The target is protein TonB from Alteromonadales.

Target sequence: MKGHKIFFTTILSATVLGSCASTQSQIIAENNGVIQYQSRCANHSATKEENLANSSHDMLLSTKAPKYPIKAARKRIEGYTKLEYDISPEGKPININVIEAYPSDVFNAAAIESFSGWRYKPQASSCQSIQLDFKLE

Starting minibinder sequence: SLYSMAKARSKAKVLLILLRYGLEDKVSDEERESMNSSVLSAYEENPDLSEDEIVDVLVKAIPSVSEDEIREQVRDFLKEYEND

Predicted starting complex, target first:
Amino acid sequence: MKGHKIFFTTILSATVLGSCASTQSQIIAENNGVIQYQSRCANHSATKEENLANSSHDMLLSTKAPKYPIKAARKRIEGYTKLEYDISPEGKPININVIEAYPSDVFNAAAIESFSGWRYKPQASSCQSIQLDFKLE
Amino acid sequence: SLYSMAKARSKAKVLLILLRYGLEDKVSDEERESMNSSVLSAYEENPDLSEDEIVDVLVKAIPSVSEDEIREQVRDFLKEYEND
């Protein structure tokens, strides 16, 4: 039983199944510098009602403060990133993608880095969303 | 020179924005005010502060935060700001 063959097969399978979703989010609209991206959850009407009744805010245990991008701070740029995500059975944010941003591509990386460190109660949930604001005050 | 002083003041303000974000829940209002005034004053006196000099200013201004955490924030700032 040789891990070498299992590695190559597993790697190929994982890359085909897992890696395509997060890098292929497409812009679907732009209005006044606000960018809208394809939602992973657009067809979840039942999940939408569950999200309203079971606010993920009530499940939040801890946060990690975002790092303000230095280039944005120097130019005094403010904005936000809106993220869509699932909560794993362990209470970790997973399948994180951007669904709205202002300005385009300024705060997205900082928002994802911060939010990836957030923790929820260990109860799996899907198709949650949150907005992280970047203000200079 | 006035040019050198203006650049130092701008650099100090960027550092203070980053620290406010990174330390928001860890410092009191009094410590935040002390941090703001101490950093601005230090850069006005010496536009070319080293990492150690900035850390020394901050350790005195915000004693609730460990020196290791302060140094990590300052080091990251200086690295990114100089590579702008």
């Amino acid at each position: 039983m040789k891990g070498h063959k299992i590695f190559f097969t597993t790697i190929l399978s994982a890359t085909v199944l897992g890696s395509c979703a997060s890098t292929q989010s497409q812009i679907i609209a732009e209005n006044n510098g606000v960018i809208q991206y394809q939602s992973r959850c657009a067809n979840h009407s039942a999940t939408k009602e569950e999200n309203l009744a079971n606010s993920s805010h009530d499940m939040l245990l801890s946060t990690k403060a975002p790092k303000y991008p230095i280039k944005a701070a120097r130019k005094r740029i403010e904005g936000y990133t809106k993220l869509e995500y699932d909560i794993s059975p362990e209470g970790k944010p997973i399948n994180i993608n951007v669904i709205e941003a202002y300005p385009s591509d300024v705060f997205n990386a900082a928002a994802i880095e911060s939010f990836s460190g957030w923790r929820y109660k260990p109860q799996a949930s899907s198709c949650q969303s949150i907005q992280l604001d970047f203000k200079l005050e | 020179s006035l040019y050198s002083m203006a650049k130092a003041r701008s650099k100090a303000k960027v550092l203070l924005i980053l620290l406010r974000y990174g330390l928001e829940d860890k410092v009191s209002d009094e410590e935040r005010e002390s941090m703001n005034s101490s950093v601005l004053s230090a850069y006005e006196e010496n536009p070319d502060l080293s990492e150690d000099e900035i850390v020394d200013v901050l350790v005195k201004a915000i004693p609730s935060v460990s020196e290791d955490e302060i140094r990590e924030q300052v080091r990251d700032f200086l690295k990114e700001y100089e590579n702008d």

All structures and binding effects here are computed, with each outcome judged by scoring a predicted complex rather than by measurement.

Round 1. What does L18V, in the binder's helix 1, do to the starting design?

Prediction: It is expected to enhance affinity, and the variant becomes the incumbent, the design on which the next round builds. Leucine lies against the target's Y68 and I70, whereas valine touches only I70. The shorter side chain may fit this space more comfortably, though the contacts alone do not explain the gain.

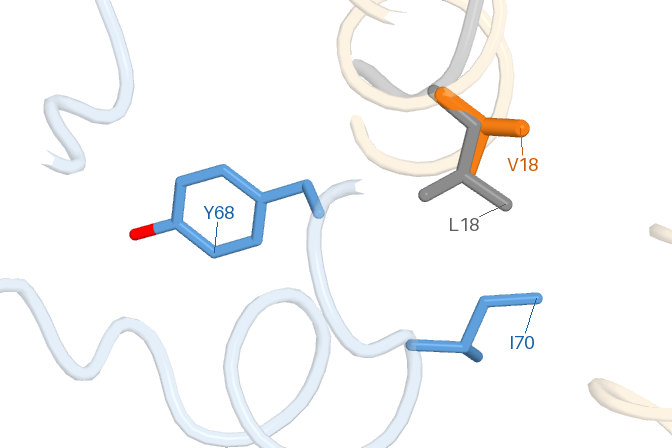
L18V beside target Y68 and I70, with the old side chain gray, the new one orange and target residues blue. In every panel, a dashed line is a polar contact in that particular model; the text follows the consensus of the predictions, so the two can differ.

Round 2. How does E80V, in helix 4, compare?

Prediction: The variant is inferior by the score, so E80 stays. Both side chains rest on the target's I70. Valine's low helix propensity or the loss of negative charge near a basic stretch of the target could be responsible.

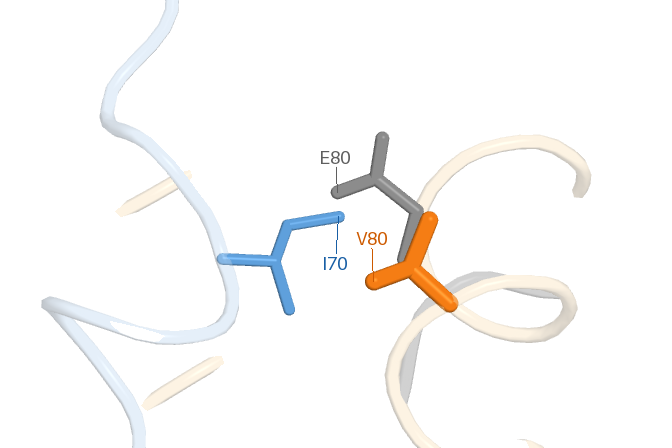
E80V near target I70, with the old binder laid onto the new pose.

Round 3. What follows from V18L+D84Y, in helix 1 and the binder's terminal loop?

Prediction: The pair is expected to reduce affinity and is dropped. Tyrosine lies against the target's I70, K71 and R74, but gives up the salt bridge that aspartate makes with R74. Leucine touches target I70, as valine does, and reverses round 1, so either replacement could carry the cost.

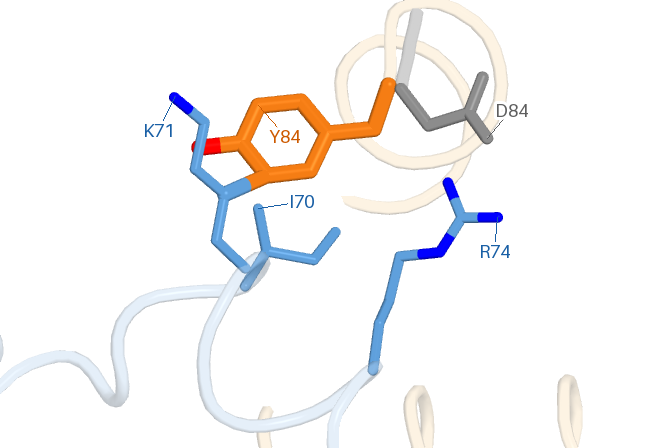
D84Y with target I70, K71 and R74.

Round 4. What is the effect of F77Y in helix 4?

Prediction: It is predicted to be very harmful, and F77 remains. Phenylalanine sits against the target's I70, while the tyrosine variant cannot be placed reliably on the target. A plausible reason is that this nonpolar spot offers the added hydroxyl neither room nor a partner.

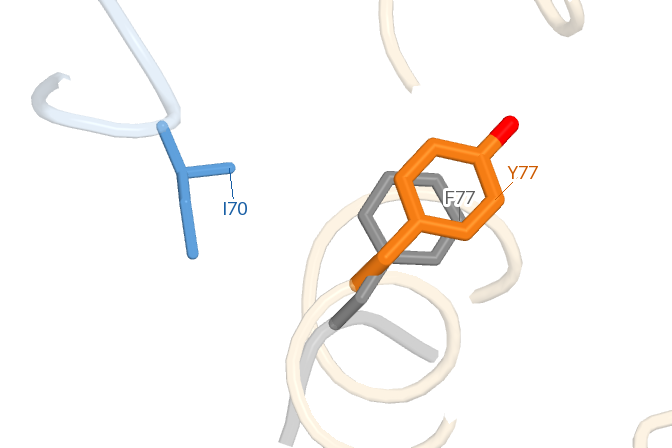
F77Y next to target I70.

Round 5. How does the design fare with R20V in helix 1?

Prediction: A much weaker binder is expected, and the incumbent stands. Arginine hydrogen-bonds to the backbone of the target's K135, L136 and E137 and lies along the last two. Valine's side chain cannot make such bonds, which may be why no dependable binding arrangement emerges at this stage.

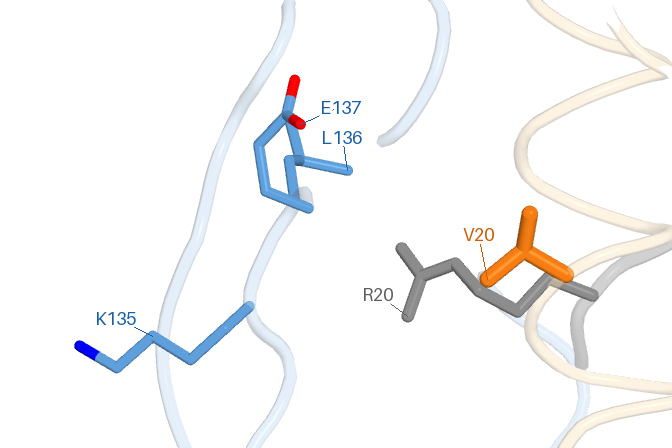
R20V with target K135, L136 and E137.

Round 6. What happens with E80F+Y81W, neighbours in helix 4?

Prediction: This variant is far inferior by the score and is set aside. In the incumbent, E80 touches the target's I70, while Y81 rests on the target's R74 and hydrogen-bonds to it through the backbone. With both replacements the docking becomes uncertain. Added bulk may be the trouble, but this round cannot separate the two.

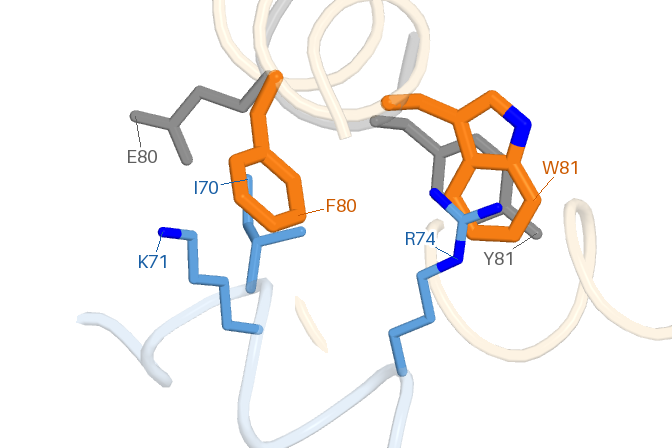
E80F+Y81W near target I70, K71 and R74.

Round 7. And E80W+Y81E, at the same positions?

Prediction: These are expected to reduce affinity sharply, and neither is kept. The model finds no trustworthy placement. Tryptophan might crowd the target's I70, and glutamate removes the ring that lies against the target's R74, but their separate effects are unknown.

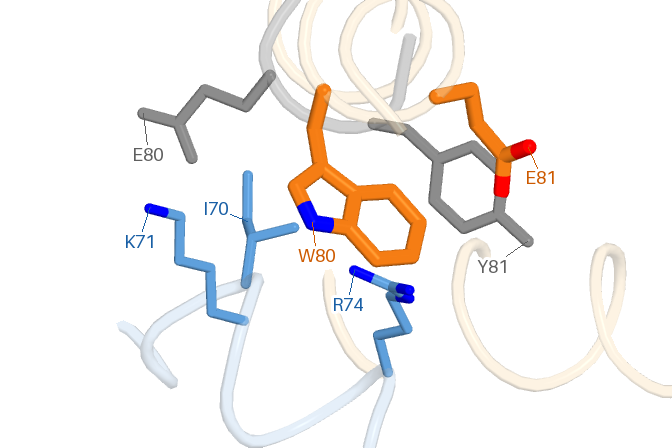
E80W+Y81E near target I70, K71 and R74.

Round 8. What comes of K13Q+R20W in helix 1?

Prediction: The combination is predicted to be very harmful, leaving the incumbent in place. Glutamine removes a positive charge close to the target's R76, which in principle eases repulsion. Tryptophan, however, takes away the arginine that bonds to the target backbone from K135 to E137. The binding geometry becomes unreliable, and the resemblance to round 5 makes R20W the likelier cause.

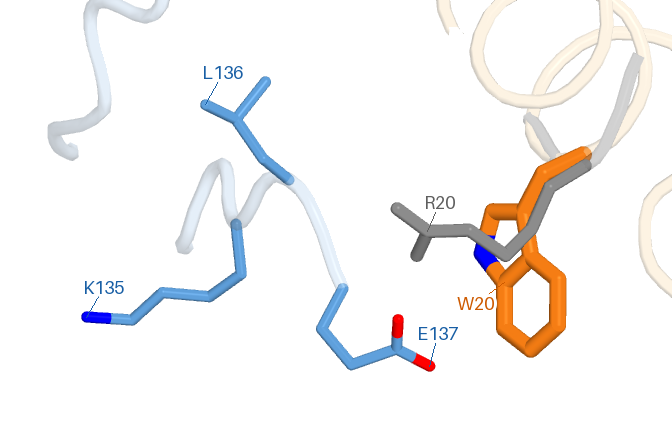
R20W with target K135, L136 and E137, the variant laid onto the earlier design's pose.

Round 9. How does G22Q, in helix 1, turn out?

Prediction: It is expected to enhance affinity greatly and is carried forward. Glycine has no consistent contact with the target, whereas glutamine hydrogen-bonds to the backbone of the target's P66. An exposed loop backbone is a natural partner for an amide side chain, and replacing glycine may also steady the helix.

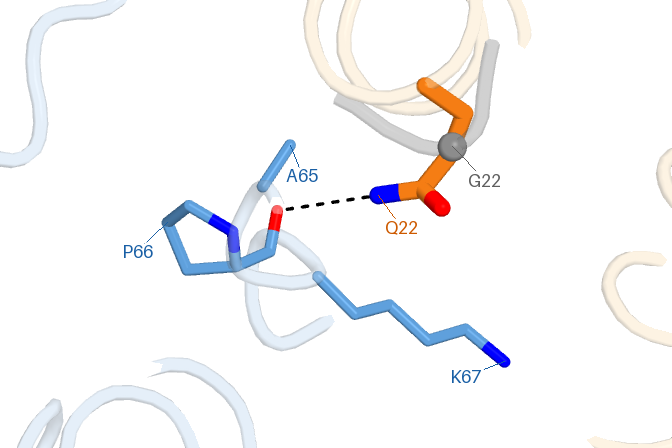
G22Q beside target A65, P66 and K67.

Round 10. What do Y21F+E24R, in helix 1 and the following loop, do together?

Prediction: The variant is superior by the score and becomes the incumbent. Phenylalanine keeps tyrosine's contacts with the target's P66, Y68 and F134 but loses the hydrogen bond to the K135 backbone. Binder position 24 has no lasting target contact before or after.

Nearby, the binder's Q22 now lies against target K67 and bonds to the Y68 backbone. Binder I17 leaves target Y68 and L136 and gains R76, while binder V14 loses target A73. This rearrangement may underlie the gain, which cannot be assigned to either replacement.

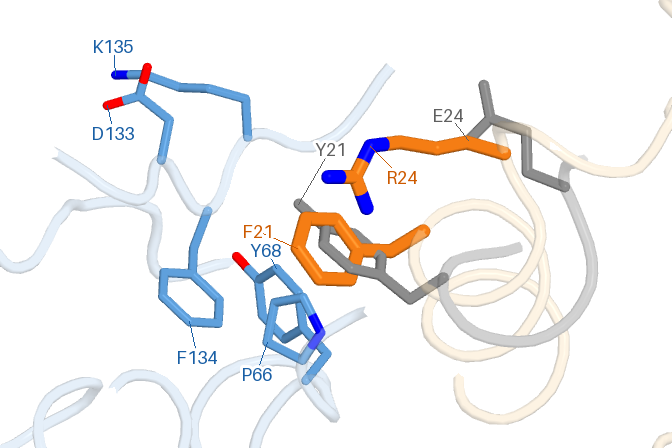
Y21F+E24R with target P66, Y68, D133, F134 and K135.

Round 11. Where does I17Q+D76W, in helices 1 and 4, leave the design?

Prediction: A stronger binder is expected, and both replacements are kept. Isoleucine touches the target's A73 and R76, while glutamine meets L136 instead. Tryptophan trades aspartate's salt bridge with target K67 for a broad contact across K67, Y68 and I70, a surface that seems well suited to a large ring. The binder's E72 takes over the salt bridge, and its V18 gains contact with target Y68 and I70. The share of each replacement remains open.

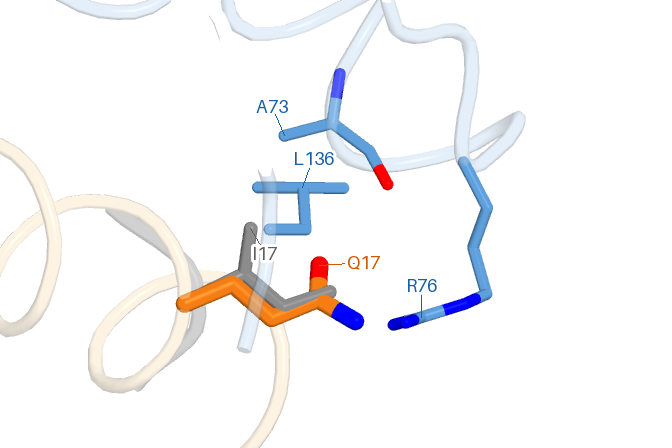
I17Q among target A73, R76 and L136.

Round 12. What is the result of V18W in helix 1?

Prediction: It is predicted to be very harmful, so V18 stays. Tryptophan still touches the target's Y68 and I70 and adds a hydrogen bond to the Y68 backbone. Binder Q17 and Q22 also gain bonds, to target R76 and the P66 backbone respectively. Yet binder V14 comes away from target I70, and binder E72 loses its salt bridge with target K67. Together with round 1, this suggests that a larger side chain here disturbs the overall fit, even when it adds bonds.

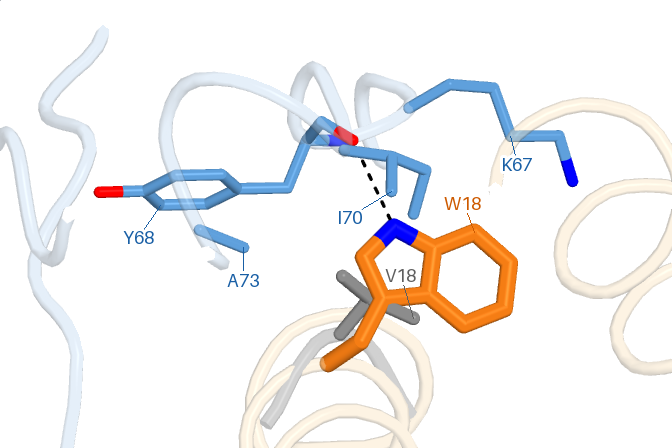
V18W with target K67, Y68, I70 and A73.

Round 13. How does R20N, in helix 1, compare with the incumbent?

Prediction: It is predicted to be harmless but brings no gain, and R20 is retained. By now arginine forms a salt bridge with the target's E137 in place of its earlier backbone bonds, and asparagine only grazes that residue. The contrast with rounds 5 and 8 may mean that the interface now depends less on this position, although the substitutes also differ.

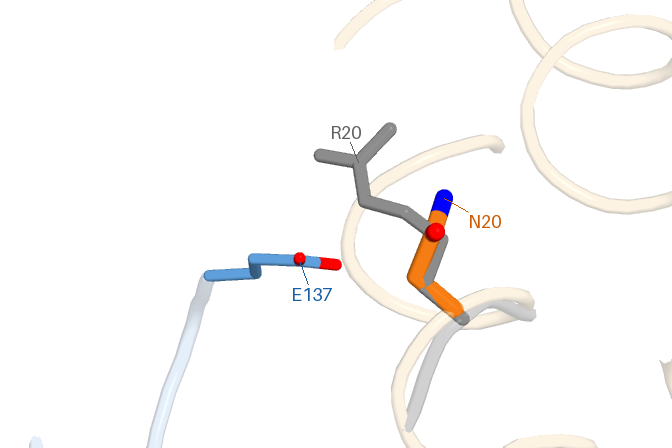
R20N near target E137.

Round 14. What does Y81W, in helix 4, do alone?

Prediction: Affinity is expected to stay about the same, and Y81 remains. Tryptophan rests on the target's R74 without tyrosine's hydrogen bond, so the ring contact seems to matter more than the bond. This casts suspicion on E80F in round 6, though the surrounding design has since changed.

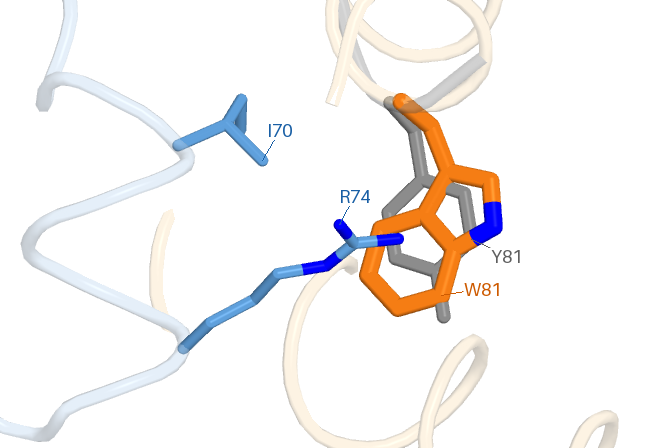
Y81W beside target I70 and R74.

Round 15. What happens with F21Y in helix 1?

Prediction: The two designs are about level by the score, so F21 stays. Tyrosine keeps the contacts with the target's P66, Y68 and F134, and also touches D133 and bonds to its backbone. The new bond may only repay the cost of taking the hydroxyl out of water. Either ring appears to serve.

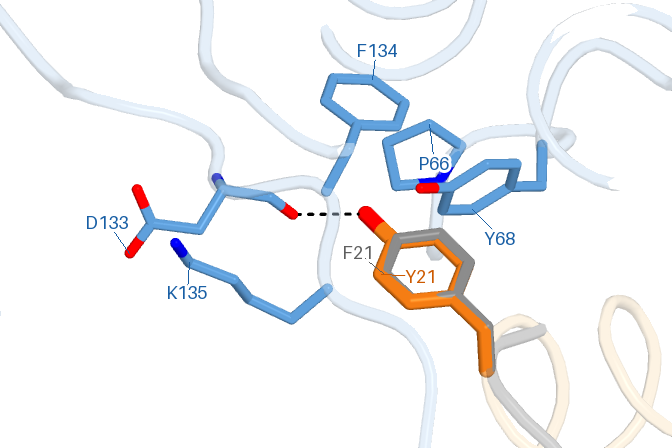
F21Y with target P66, Y68, D133, F134 and K135.

Round 16. How does Q73E, in helix 4, fare?

Prediction: The replacement is predicted to be neither helpful nor harmful and is not adopted. Glutamine hardly reaches the target's K67, while glutamate forms a salt bridge with it. The binder's E72 loses its own bridge to that lysine, so one pairing apparently just substitutes for another.

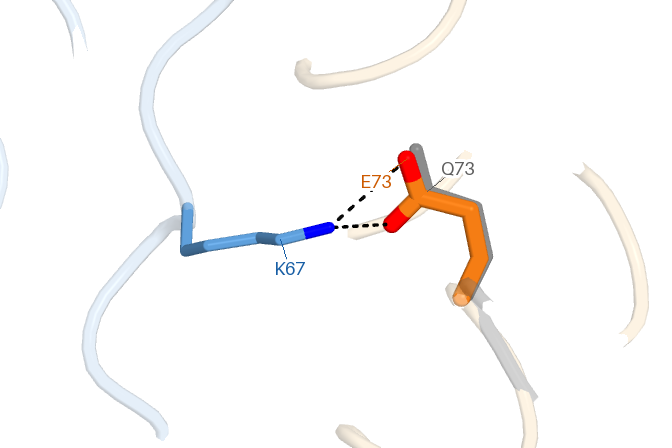
Q73E next to target K67.

Round 17. What is the effect of R20M in helix 1?

Prediction: A binder of similar strength is expected, and the incumbent is unchanged. Methionine lies against the target's E137 without arginine's salt bridge. As in round 13, that charge pair seems to contribute little to this design.

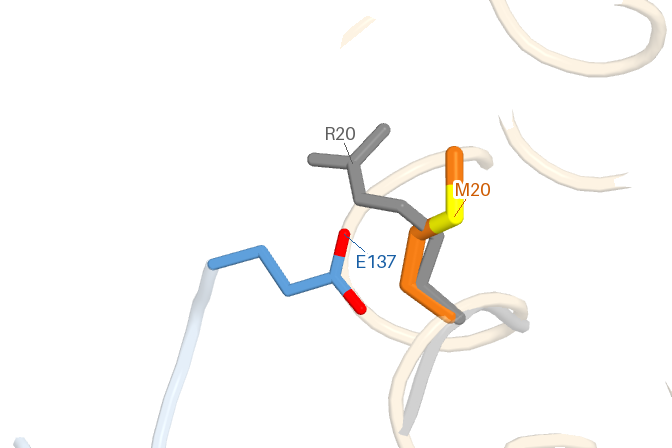
R20M near target E137.

Round 18. What follows from F21Q in helix 1?

Prediction: It is expected to reduce affinity greatly, and F21 is kept. Glutamine bonds to the backbone of the target's P66 and touches Y68, but loses the ring's nonpolar contacts with P66 and F134. Binder V18 also parts from target Y68 and I70, and binder Q22 loses its bond to the Y68 backbone. The aromatic ring probably anchors this whole stretch of helix.

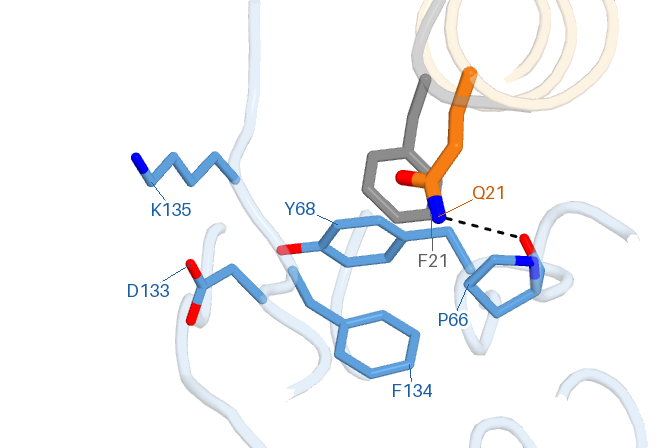
F21Q with target P66, Y68, D133, F134 and K135.

The best design overall is the incumbent from round 11, carrying I17Q+L18V+Y21F+G22Q+E24R+D76W. It is far superior to the start by the score, and its interface is predicted with confidence.

Final sequence: SLYSMAKARSKAKVLLQVLRFQLRDKVSDEERESMNSSVLSAYEENPDLSEDEIVDVLVKAIPSVSEDEIREQVRWFLKEYEND

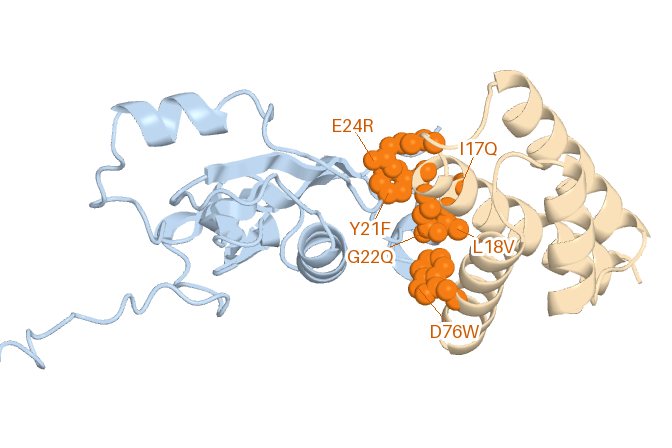
The final complex, with the target pale blue, the binder pale orange and side chains that differ from the start as orange spheres.

The predictions favor a binder that covers the target's P66, Y68, I70 and F134 with well-fitted nonpolar side chains. In helix 1, that means phenylalanine or tyrosine at 21 and a compact valine at 18, alongside glutamine at 22 to bond with the target's loop backbone. In helix 4, F77 and E80 meet target I70, and W76 spans target K67, Y68 and I70, although W76, like Q17 and R24, is supported only as part of a pair.

Around that core, the favored design meets target R74 with an aromatic ring at 81 and aspartate at 84, and one acidic partner appears sufficient for target K67. Binder position 20 accepts asparagine or methionine in the final interface, though valine fares badly in an earlier one. The predictions argue against bulk at 18, glutamine at 21, glycine at 22, a hydroxyl on the ring at 77 and valine at 80, and less certainly against large aromatics at 80. They give little reason to add a hydrogen bond at the expense of the surrounding fit.